# Questions at an Antibody Interface: Side Chains Against an SDR-Family Oxidoreductase

The target is an SDR family NAD(P)-dependent oxidoreductase from Pentapetalae, and the sequence shown may be one domain of it. Enzymes of this family use NAD(H) or NADP(H) to carry out oxidation and reduction.

Target sequence: MKCKIPIKSRHVFITGGSSGIGLALAHQAASEGARVSILARSIDKLEEARNYIQLSTGVDVAVFAADVRDYDAVSKAVEDAGPIDVLVVNQGVFVPGSWRSRD

The site combines several surfaces. Strand residues Val86, Leu87, Val88 and Val89 offer a nonpolar stretch with backbone available for hydrogen bonds. Loops add Cys3 to Pro6, Lys8 to Arg10, and Gly82 to Asp85, while Tyr71, Ser75 and Val78 lie in helices. Charge is mixed: Lys8, Arg10 and Arg35 are positive, Asp80 and Asp85 negative.

The binder is an antibody Fv, with a heavy chain (VH) and a light chain (VL). Residues are numbered sequentially along each chain, not by an antibody scheme.

Starting design: VH: QVQLVESGGGVVQPGRSLRLSCAASGFTLDNSRIHWVRQAPGKGLEWVAVMNTVLGTIDYVDSVKGRFTISRDNSKNTLYLQMNRLRAEDTAVYYCARGKILLIVNGGYDDDDDKPVWGQGTTVTVSS VL: DIQMTQSPSSLSASVGDRVTITCRASQGISDYLGWYQQKPGKAPKRLIYAADDLESGVPSRFSGSGSGTEFTLTISSVQPEDFVTYYCLQTYRNPETFGGGTKVEIK

Predicted structure:
């Protein structure tokens, strides 16, 4: 899936962004001039993704090691990441108005 | 078409409480960063608080932490700012403002205009 | 917190003048800066987002520039309706912070 939305200078926050489709989206967003943050459970995969994107696009990507079901960790990550303009959810069922989604 | 309307301002004594409302029409609050911004008489703008309605996260400027609380009522499409233990320095016009969050889930997204929306403001005066 | 230092706090200009307003951030904010106009008794209106992108419906005499820590709003030829107050806002981290404002006055 290609993003057709103007994302230059927007803050794109991607859950599941350290591998697969999420990583591909993070890479594309960085190449189009977005500020990119990725959240995933594995810090090792996050650092690999960060390094890959920086080498290929020259863009630093913020990484956040957290489980999306852990509200306190997600809340801290969002605080540290700054205001979010585009949120990409690559995990589970999402219930509008609350991050505390069911599995 | 999209609109925010603040209400609930008034004159109160220090130490008392007020609840401000920010009612949305033309959009639902579900995909938004909703901010409270205030402006004391003759002064500049001050960011007060924000709710990210997608993630449910809330943040406040330090001067109001522990005294002000954001909540919302989805059935009324309204965000609230509960202001407790009011002080003279809280005297201001209070604006709510909306920034759209583009939410992408399984390739689906909302393609509405992302221009920010501001309410007209509601005045809070805290004096003896 | 990120402090925004806006200058000047006021300036005088004649219709047709070029006006320049600056904001300096206490740390790097990339291009996460907006410029707002506020007429007396009204809510602020965004003119510029992402440091240099013009909001739809805003006259082309307004332009923004800068990134990182130093940013400029320029009005290429000031019109009678432009003699109002302008604010910058950093949107890089919470709390978002406004500059102190610049009142543009008729000479």

All structures and binding outcomes here are a model's predictions; no assay has measured them. For the starting design, the model gives no trustworthy placement on the target, so its contacts cannot be described. Each variant below is compared with the best design so far, which is replaced only when a variant is predicted to bind better.

## 1. A methionine in CDR-H2

Q: VH Leu55 sits in CDR-H2. What does the substitution L55M do?

A: Predicted binding is essentially unchanged, and the starting design stays the best design so far. Neither version has a dependable pose, so no contact can account for the result. Leucine and methionine are both nonpolar and similar in size, which may be why little changes.

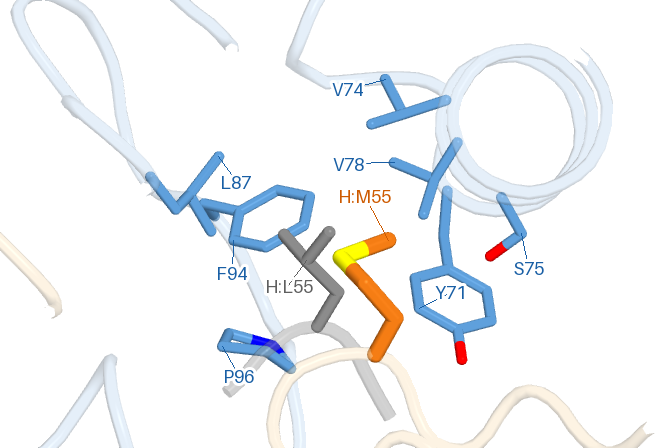
Close-up of VH L55M, with the old side chain in gray, the new one in orange and target residues, including Tyr71, Val78 and Leu87, in blue. Throughout, dashed lines are the polar contacts of just the one model drawn; only those that persist from model to model count as bonds in the text.

## 2. Three substitutions across two loops

Q: This variant combines T53S in CDR-H2 with I101L and L102R in CDR-H3, all in VH. How does the set fare?

A: It is predicted to bind worse, so none of the three is carried forward. The pose is again unreliable before and after. L102R is the most drastic chemical change, placing a positive charge where a nonpolar side chain was, but the variant cannot show which substitution is responsible.

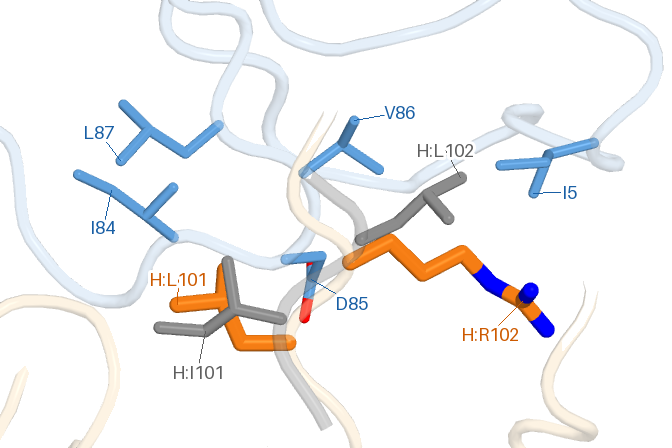
Close-up of VH L102R and I101L, with target residues Ile5, Ile84, Asp85, Val86 and Leu87.

## 3. A more polar side chain in CDR-H2

Q: VH Val54 neighbors Leu55 in CDR-H2. What follows from V54T?

A: Hardly anything: predicted binding stays about level, and the best design so far keeps Val54. Threonine resembles valine in size but adds a hydroxyl group. Without a reliable pose for either version, the contacts cannot say why the exchange is tolerated.

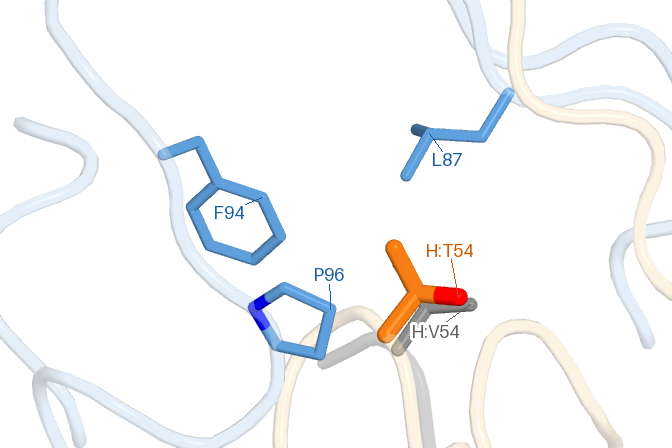
Close-up of VH V54T, with target residues Leu87, Phe94 and Pro96.

## 4. From acid to aromatic in CDR-H3

Q: VH Asp114 lies late in CDR-H3. What happens with D114F?

A: Predicted binding is improved, and this variant becomes the best design so far. Asp114 had no readable contacts, but Phe114 appears in a usable pose, packed against the target's Arg10 and Asp85. A likely reason is that the broad aromatic ring gives Arg10 more surface to pack against than the small acid did.

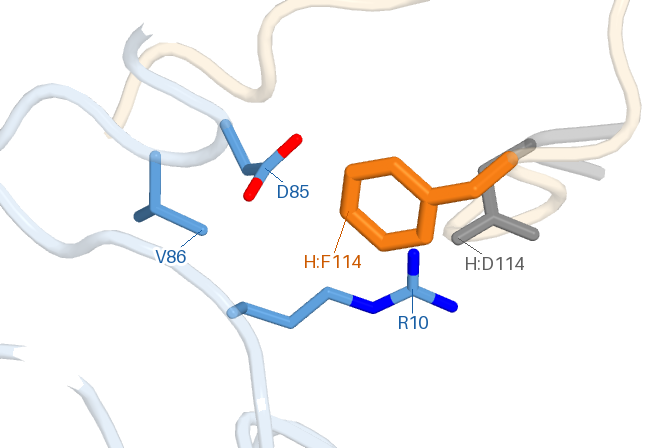
Close-up of VH D114F, with target residues Arg10, Asp85 and Val86.

## 5. A larger ring, and a charge in CDR-H2

Q: Two VH substitutions arrive together, T57D in CDR-H2 and F114W in CDR-H3. Does the pair help?

A: The pair brings a predicted loss, so Thr57 and Phe114 stay. Thr57 had packed against the target's Ser75; Asp57 only grazes Val78. Trp114 still packs on Arg10, but exchanges Asp85 for Val86. Elsewhere, the VH Leu55 backbone loses its hydrogen bond to Tyr71, and the VL Tyr32 side chain loses one to the backbone of Arg10. Those lost bonds may explain the decline, though neither substitution can be blamed alone.

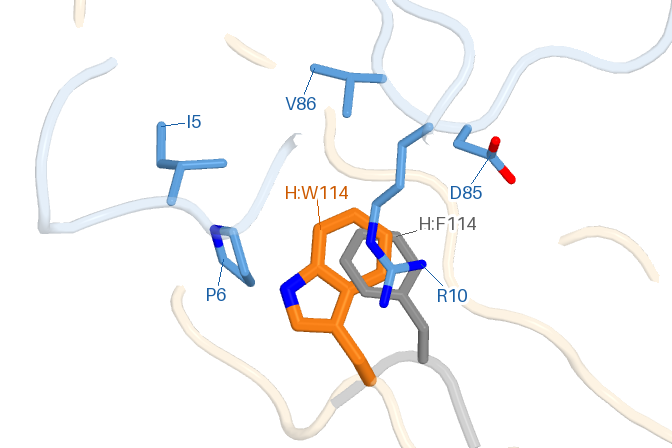
Close-up of VH F114W, with target residues Ile5, Pro6, Arg10, Asp85 and Val86.

## 6. Changes on both chains

Q: Here VH takes G108V and D112L, both in CDR-H3, while VL takes S30R in CDR-L1. What is the combined effect?

A: The variant is predicted to bind better, and all three substitutions are carried forward. Asp112 packed on the target's Pro6; Leu112 packs on both Ile5 and Pro6, where a nonpolar side chain plausibly suits better than an acid. Position 108 has no lasting target contact either way, and VL Arg30 lies near Arg35, a pairing of like charges.

The surroundings shift too. The VH Asn106 backbone gains a hydrogen bond with the backbone of Val89, and VL Tyr49 gains one to Arg10. In exchange, VH Val105 loses packing on Val89, and VL Tyr32 and Tyr92 lose hydrogen bonds to Arg10 and Arg35. The gain belongs to the set, not to any one member.

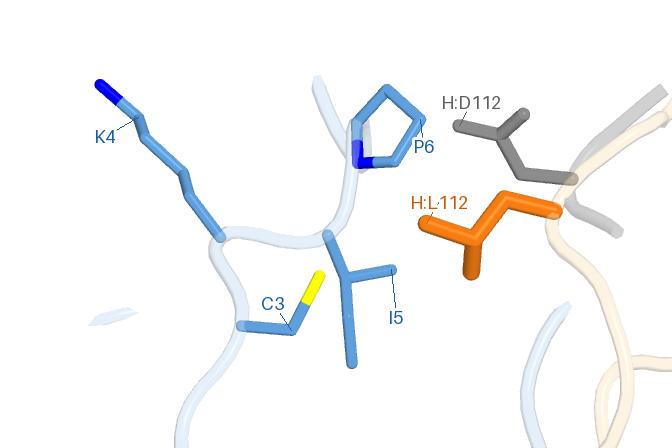
Close-up of VH D112L, with target residues Cys3, Lys4, Ile5 and Pro6.

## 7. Three changes along CDR-H3

Q: What if VH takes V105F, D110T and F114D at once?

A: Predicted binding is reduced by a wide margin, and the best design so far is kept. Before the change, Val105 lightly touched the target's Val89, Asp110 had no steady contact, and Phe114 packed on Arg10 and Val86. Afterward the model gives no dependable pose, so there are no new contacts to compare. Losing the aromatic ring at 114 may contribute, but the three effects cannot be separated.

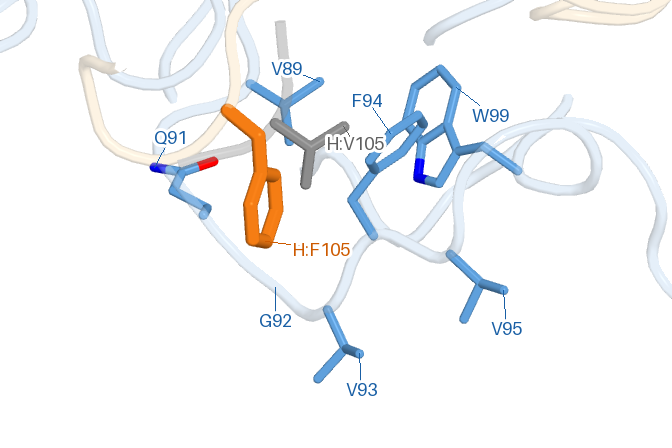
Close-up of VH V105F, with target residues including Val89, Phe94 and Trp99.

## 8. Gentler changes at 105 and 114

Q: Both positions now change more conservatively, through VH V105I and F114Y. Is that easier to accept?

A: The variant is still predicted to bind worse, and neither substitution is kept. Ile105 packs on the target's Phe94, whereas Val105 only brushed Val89. Tyr114 holds the same partners as Phe114, Arg10 and Val86. VL Tyr49 loses its hydrogen bond to Arg10, which may matter, but the contacts give no clear explanation.

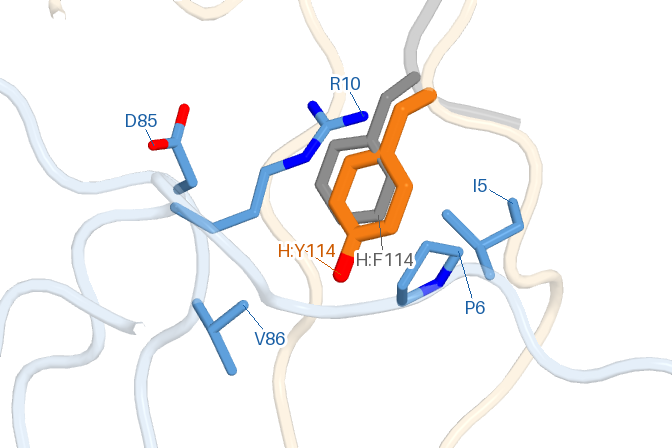
Close-up of VH F114Y, with target residues Ile5, Pro6, Arg10, Asp85 and Val86.

## 9. Removing an acid from CDR-L3

Q: VL Glu96 sits in CDR-L3. What does E96L do by itself?

A: It brings a predicted gain and becomes part of the best design so far. Glu96 had no steady target contact, while Leu96 lightly touches Pro83. A nonpolar side chain plausibly suits proline better than a charged one.

Nearby, the VL Tyr92 backbone gains a hydrogen bond to Arg35, and the VL Arg93 side chain gains one to the backbone of Asp80, though Arg93 also comes close to the like-charged Arg35. VL Tyr49 gives up its contacts with Arg10.

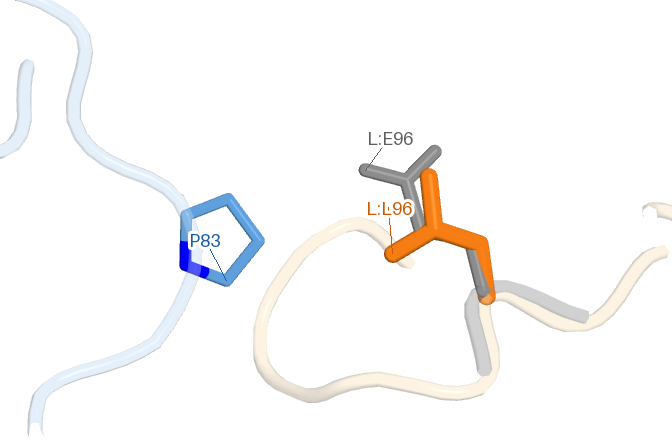
Close-up of VL E96L, with target residue Pro83.

## 10. Two small trims

Q: This variant joins VH I104T, in CDR-H3, to VL D31N, in CDR-L1. How much can such small changes matter?

A: A great deal, by this prediction: the variant is expected to bind far worse, and both are dropped. Ile104 packed on the target's Val86 and Val88. Thr104 keeps the backbone hydrogen bonds with Leu87 and Val89 but packs only on Val88. VL Asp31 had a hydrogen bond to Ser9, which Asn31 merely grazes.

The VH Asn106 backbone also loses its bond with Val89, outweighing, it seems, a new VL Tyr49 hydrogen bond to Arg10. Threonine's smaller nonpolar surface is a plausible cause, but D31N may share the blame.

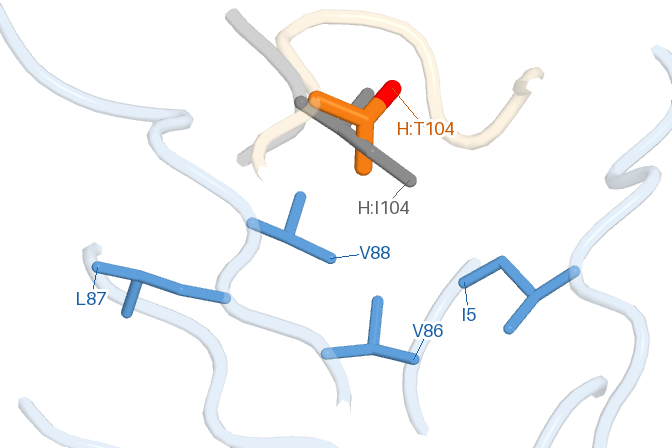
Close-up of VH I104T, with target residues Ile5, Val86, Leu87 and Val88.

## 11. Moving an aromatic ring within VL

Q: VL changes twice, with Y32T in CDR-L1 and L96Y in CDR-L3. What does the exchange do?

A: Predicted binding is improved, and both substitutions are carried forward. Tyr32 had packed on the target's His11 and Arg35; Thr32 has no steady contact. Tyr96, however, packs firmly on Pro83, which Leu96 only touched, and aromatic rings commonly pack well on proline.

In VH, the Asn106 side chain gains a hydrogen bond to the backbone of Gln91 and packs on that residue, while Tyr109 packs on Cys3. Phe114 loses its contact with Asp85. The contacts favor Tyr96 as the helpful half, but this variant does not isolate it.

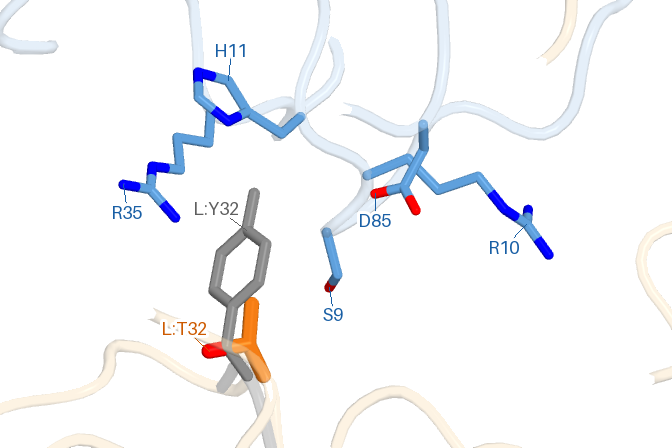
Close-up of VL Y32T, with target residues Ser9, Arg10, His11, Arg35 and Asp85.

## 12. A histidine at 108

Q: VH Val108 is in CDR-H3. What does V108H change?

A: Predicted binding is about the same, so Val108 stays. Neither side chain makes a steady contact with the target, which fits the small effect. VH Asn106 no longer packs on Gln91, nor Tyr109 on Cys3, yet no clear predicted cost follows.

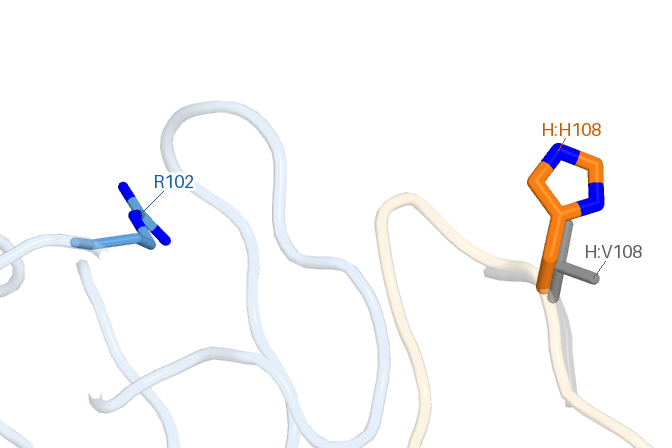
Close-up of VH V108H, with target residue Arg102.

## 13. One positive charge for another

Q: VH Lys100 opens CDR-H3. Is K100R an even trade?

A: Not in this model: the variant is predicted to bind worse, and Lys100 is retained. Both side chains only skim the target's Asp85, and both are positively charged. VH Leu103 and Val105 gain packing on Phe94, while Asn106 and Tyr109 lose the same packing as in the previous variant, where predicted binding held steady. The contacts therefore leave this loss unexplained.

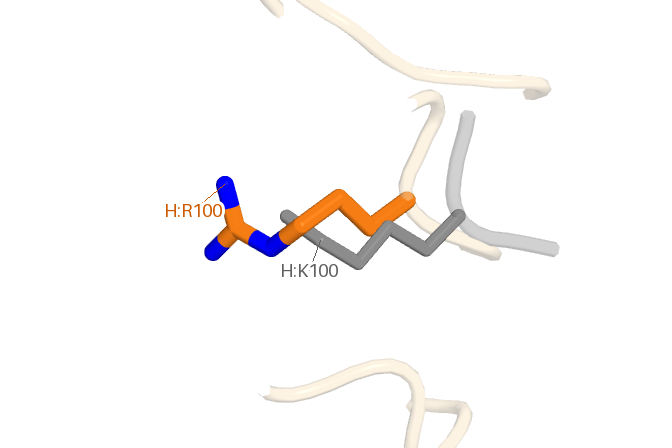
Close-up of VH K100R, with no target residue close enough to be drawn.

## 14. Tyrosine at 114 in new company

Q: Three VH substitutions come together: N52H in CDR-H2, with D110N and F114Y in CDR-H3. What is the outcome?

A: A large predicted loss, and nothing is carried forward. In the best design so far, Asn52 and Asp110 have no steady contact, while Phe114 packs on the target's Arg10. The variant has no reliable pose, so its own contacts cannot be read. Nor can the loss be pinned on one position.

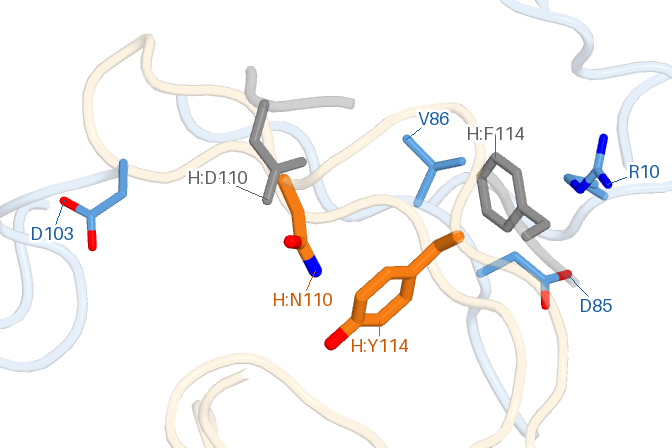
Close-up of VH F114Y and D110N laid onto the earlier design's pose, with target residues Arg10, Asp85, Val86 and Asp103.

## 15. A charge at VH 55

Q: VH L55R, in CDR-H2, is paired with VL R30K, in CDR-L1. Can the interface absorb them?

A: Apparently not: the variant is predicted to bind far worse, and the best design so far is unchanged. Leu55 packs on the target's Val78 and Trp99, and its backbone hydrogen-bonds to Tyr71. VL Arg30 packs on Arg35. No trustworthy pose remains after the change. A long, charged arginine probably suits the nonpolar surroundings of Leu55 poorly, but R30K, which preserves charge, is not cleared by this test.

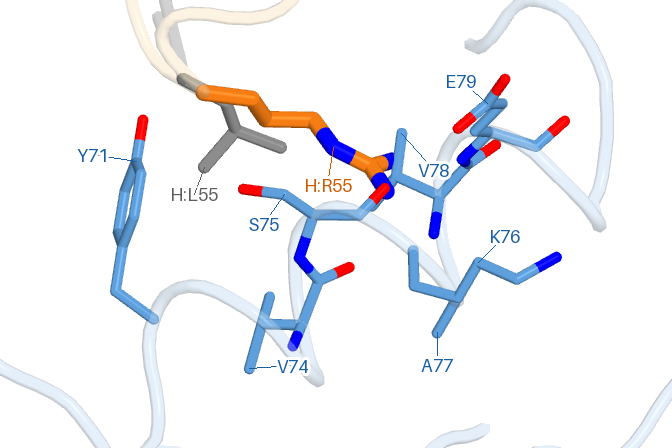
Close-up of VH L55R laid onto the earlier design's pose, with target residues including Tyr71, Ser75 and Val78.

## 16. An acid facing Arg10

Q: VH F114D now stands alone. Could an acid serve better beside the target's Arg10?

A: It is predicted to bind far worse, so Phe114 stays. Asp114 does form a salt bridge with Arg10, replacing the packing of the ring. VH Asn106 loses its contacts with Gln91, and Tyr109 its packing on Cys3. The likely inference is that one charge pair does not repay the loss of the aromatic surface.

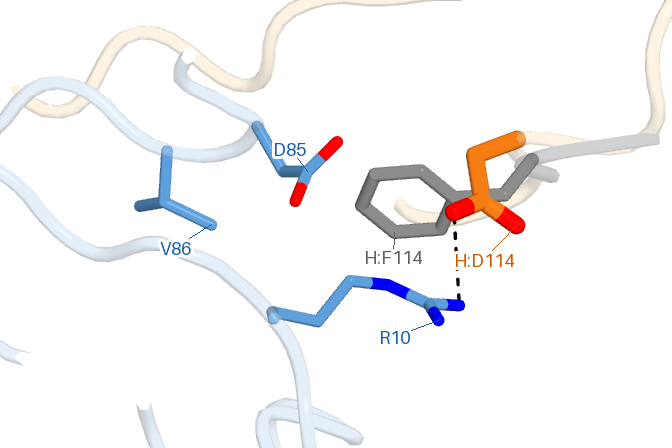
Close-up of VH F114D, with target residues Arg10, Asp85 and Val86.

## The design that stands at the end

The overall best is the variant from question 11. It carries G108V, D112L and D114F in VH, and S30R, Y32T and E96Y in VL. It is predicted to bind far better than the starting design, with a confidently modelled interface.

Final design: VH: QVQLVESGGGVVQPGRSLRLSCAASGFTLDNSRIHWVRQAPGKGLEWVAVMNTVLGTIDYVDSVKGRFTISRDNSKNTLYLQMNRLRAEDTAVYYCARGKILLIVNGVYDDLDFKPVWGQGTTVTVSS VL: DIQMTQSPSSLSASVGDRVTITCRASQGIRDTLGWYQQKPGKAPKRLIYAADDLESGVPSRFSGSGSGTEFTLTISSVQPEDFVTYYCLQTYRNPYTFGGGTKVEIK

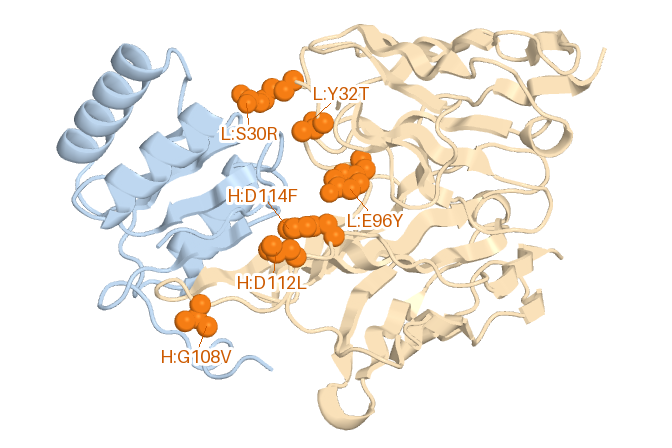
The whole final complex, with the target in pale blue, the binder in pale orange and the side chains that differ from the start as orange spheres.

## What this target wants from a binder

The predictions favor a nonpolar CDR-H3 core against the target's strand. VH Leu102, Leu103 and Ile104 pack along Ile5 and Val86 to Val88, and backbone hydrogen bonds from Leu102, Ile104 and Asn106 reinforce them. Variants that made 102 charged or 104 more polar fared worse, though always alongside other changes. Leucine at VH 112 suits Ile5 and Pro6, with the same caution.

At VH 114, the predictions favor phenylalanine beside Arg10. Aspartate is the clearest thing to avoid, since single substitutions in both directions agree. Tryptophan and tyrosine appeared only in losing combinations, so their own effects remain open.

VH 55 seems to need a nonpolar side chain near Val78 and Trp99: methionine was tolerated early on, while arginine came with a large predicted loss in a paired change. At VL 96, leucine improved on glutamate by itself, and tyrosine then packed more fully on Pro83, in a pair.

Charge has its place at the rim. VH Arg33 forms a salt bridge with Asp85, VL Asp52 and Asp53 do so with Lys8, and VL Asp31 hydrogen-bonds to Ser9. Of these, only Asp31 was varied, and not alone, so keeping them is sensible rather than proven. Extra positive charge near Arg35 deserves caution, even though VL Arg30 arrived in a winning set. VH 108 looks permissive, while VH Lys100 is best left alone, for reasons the contacts do not reveal.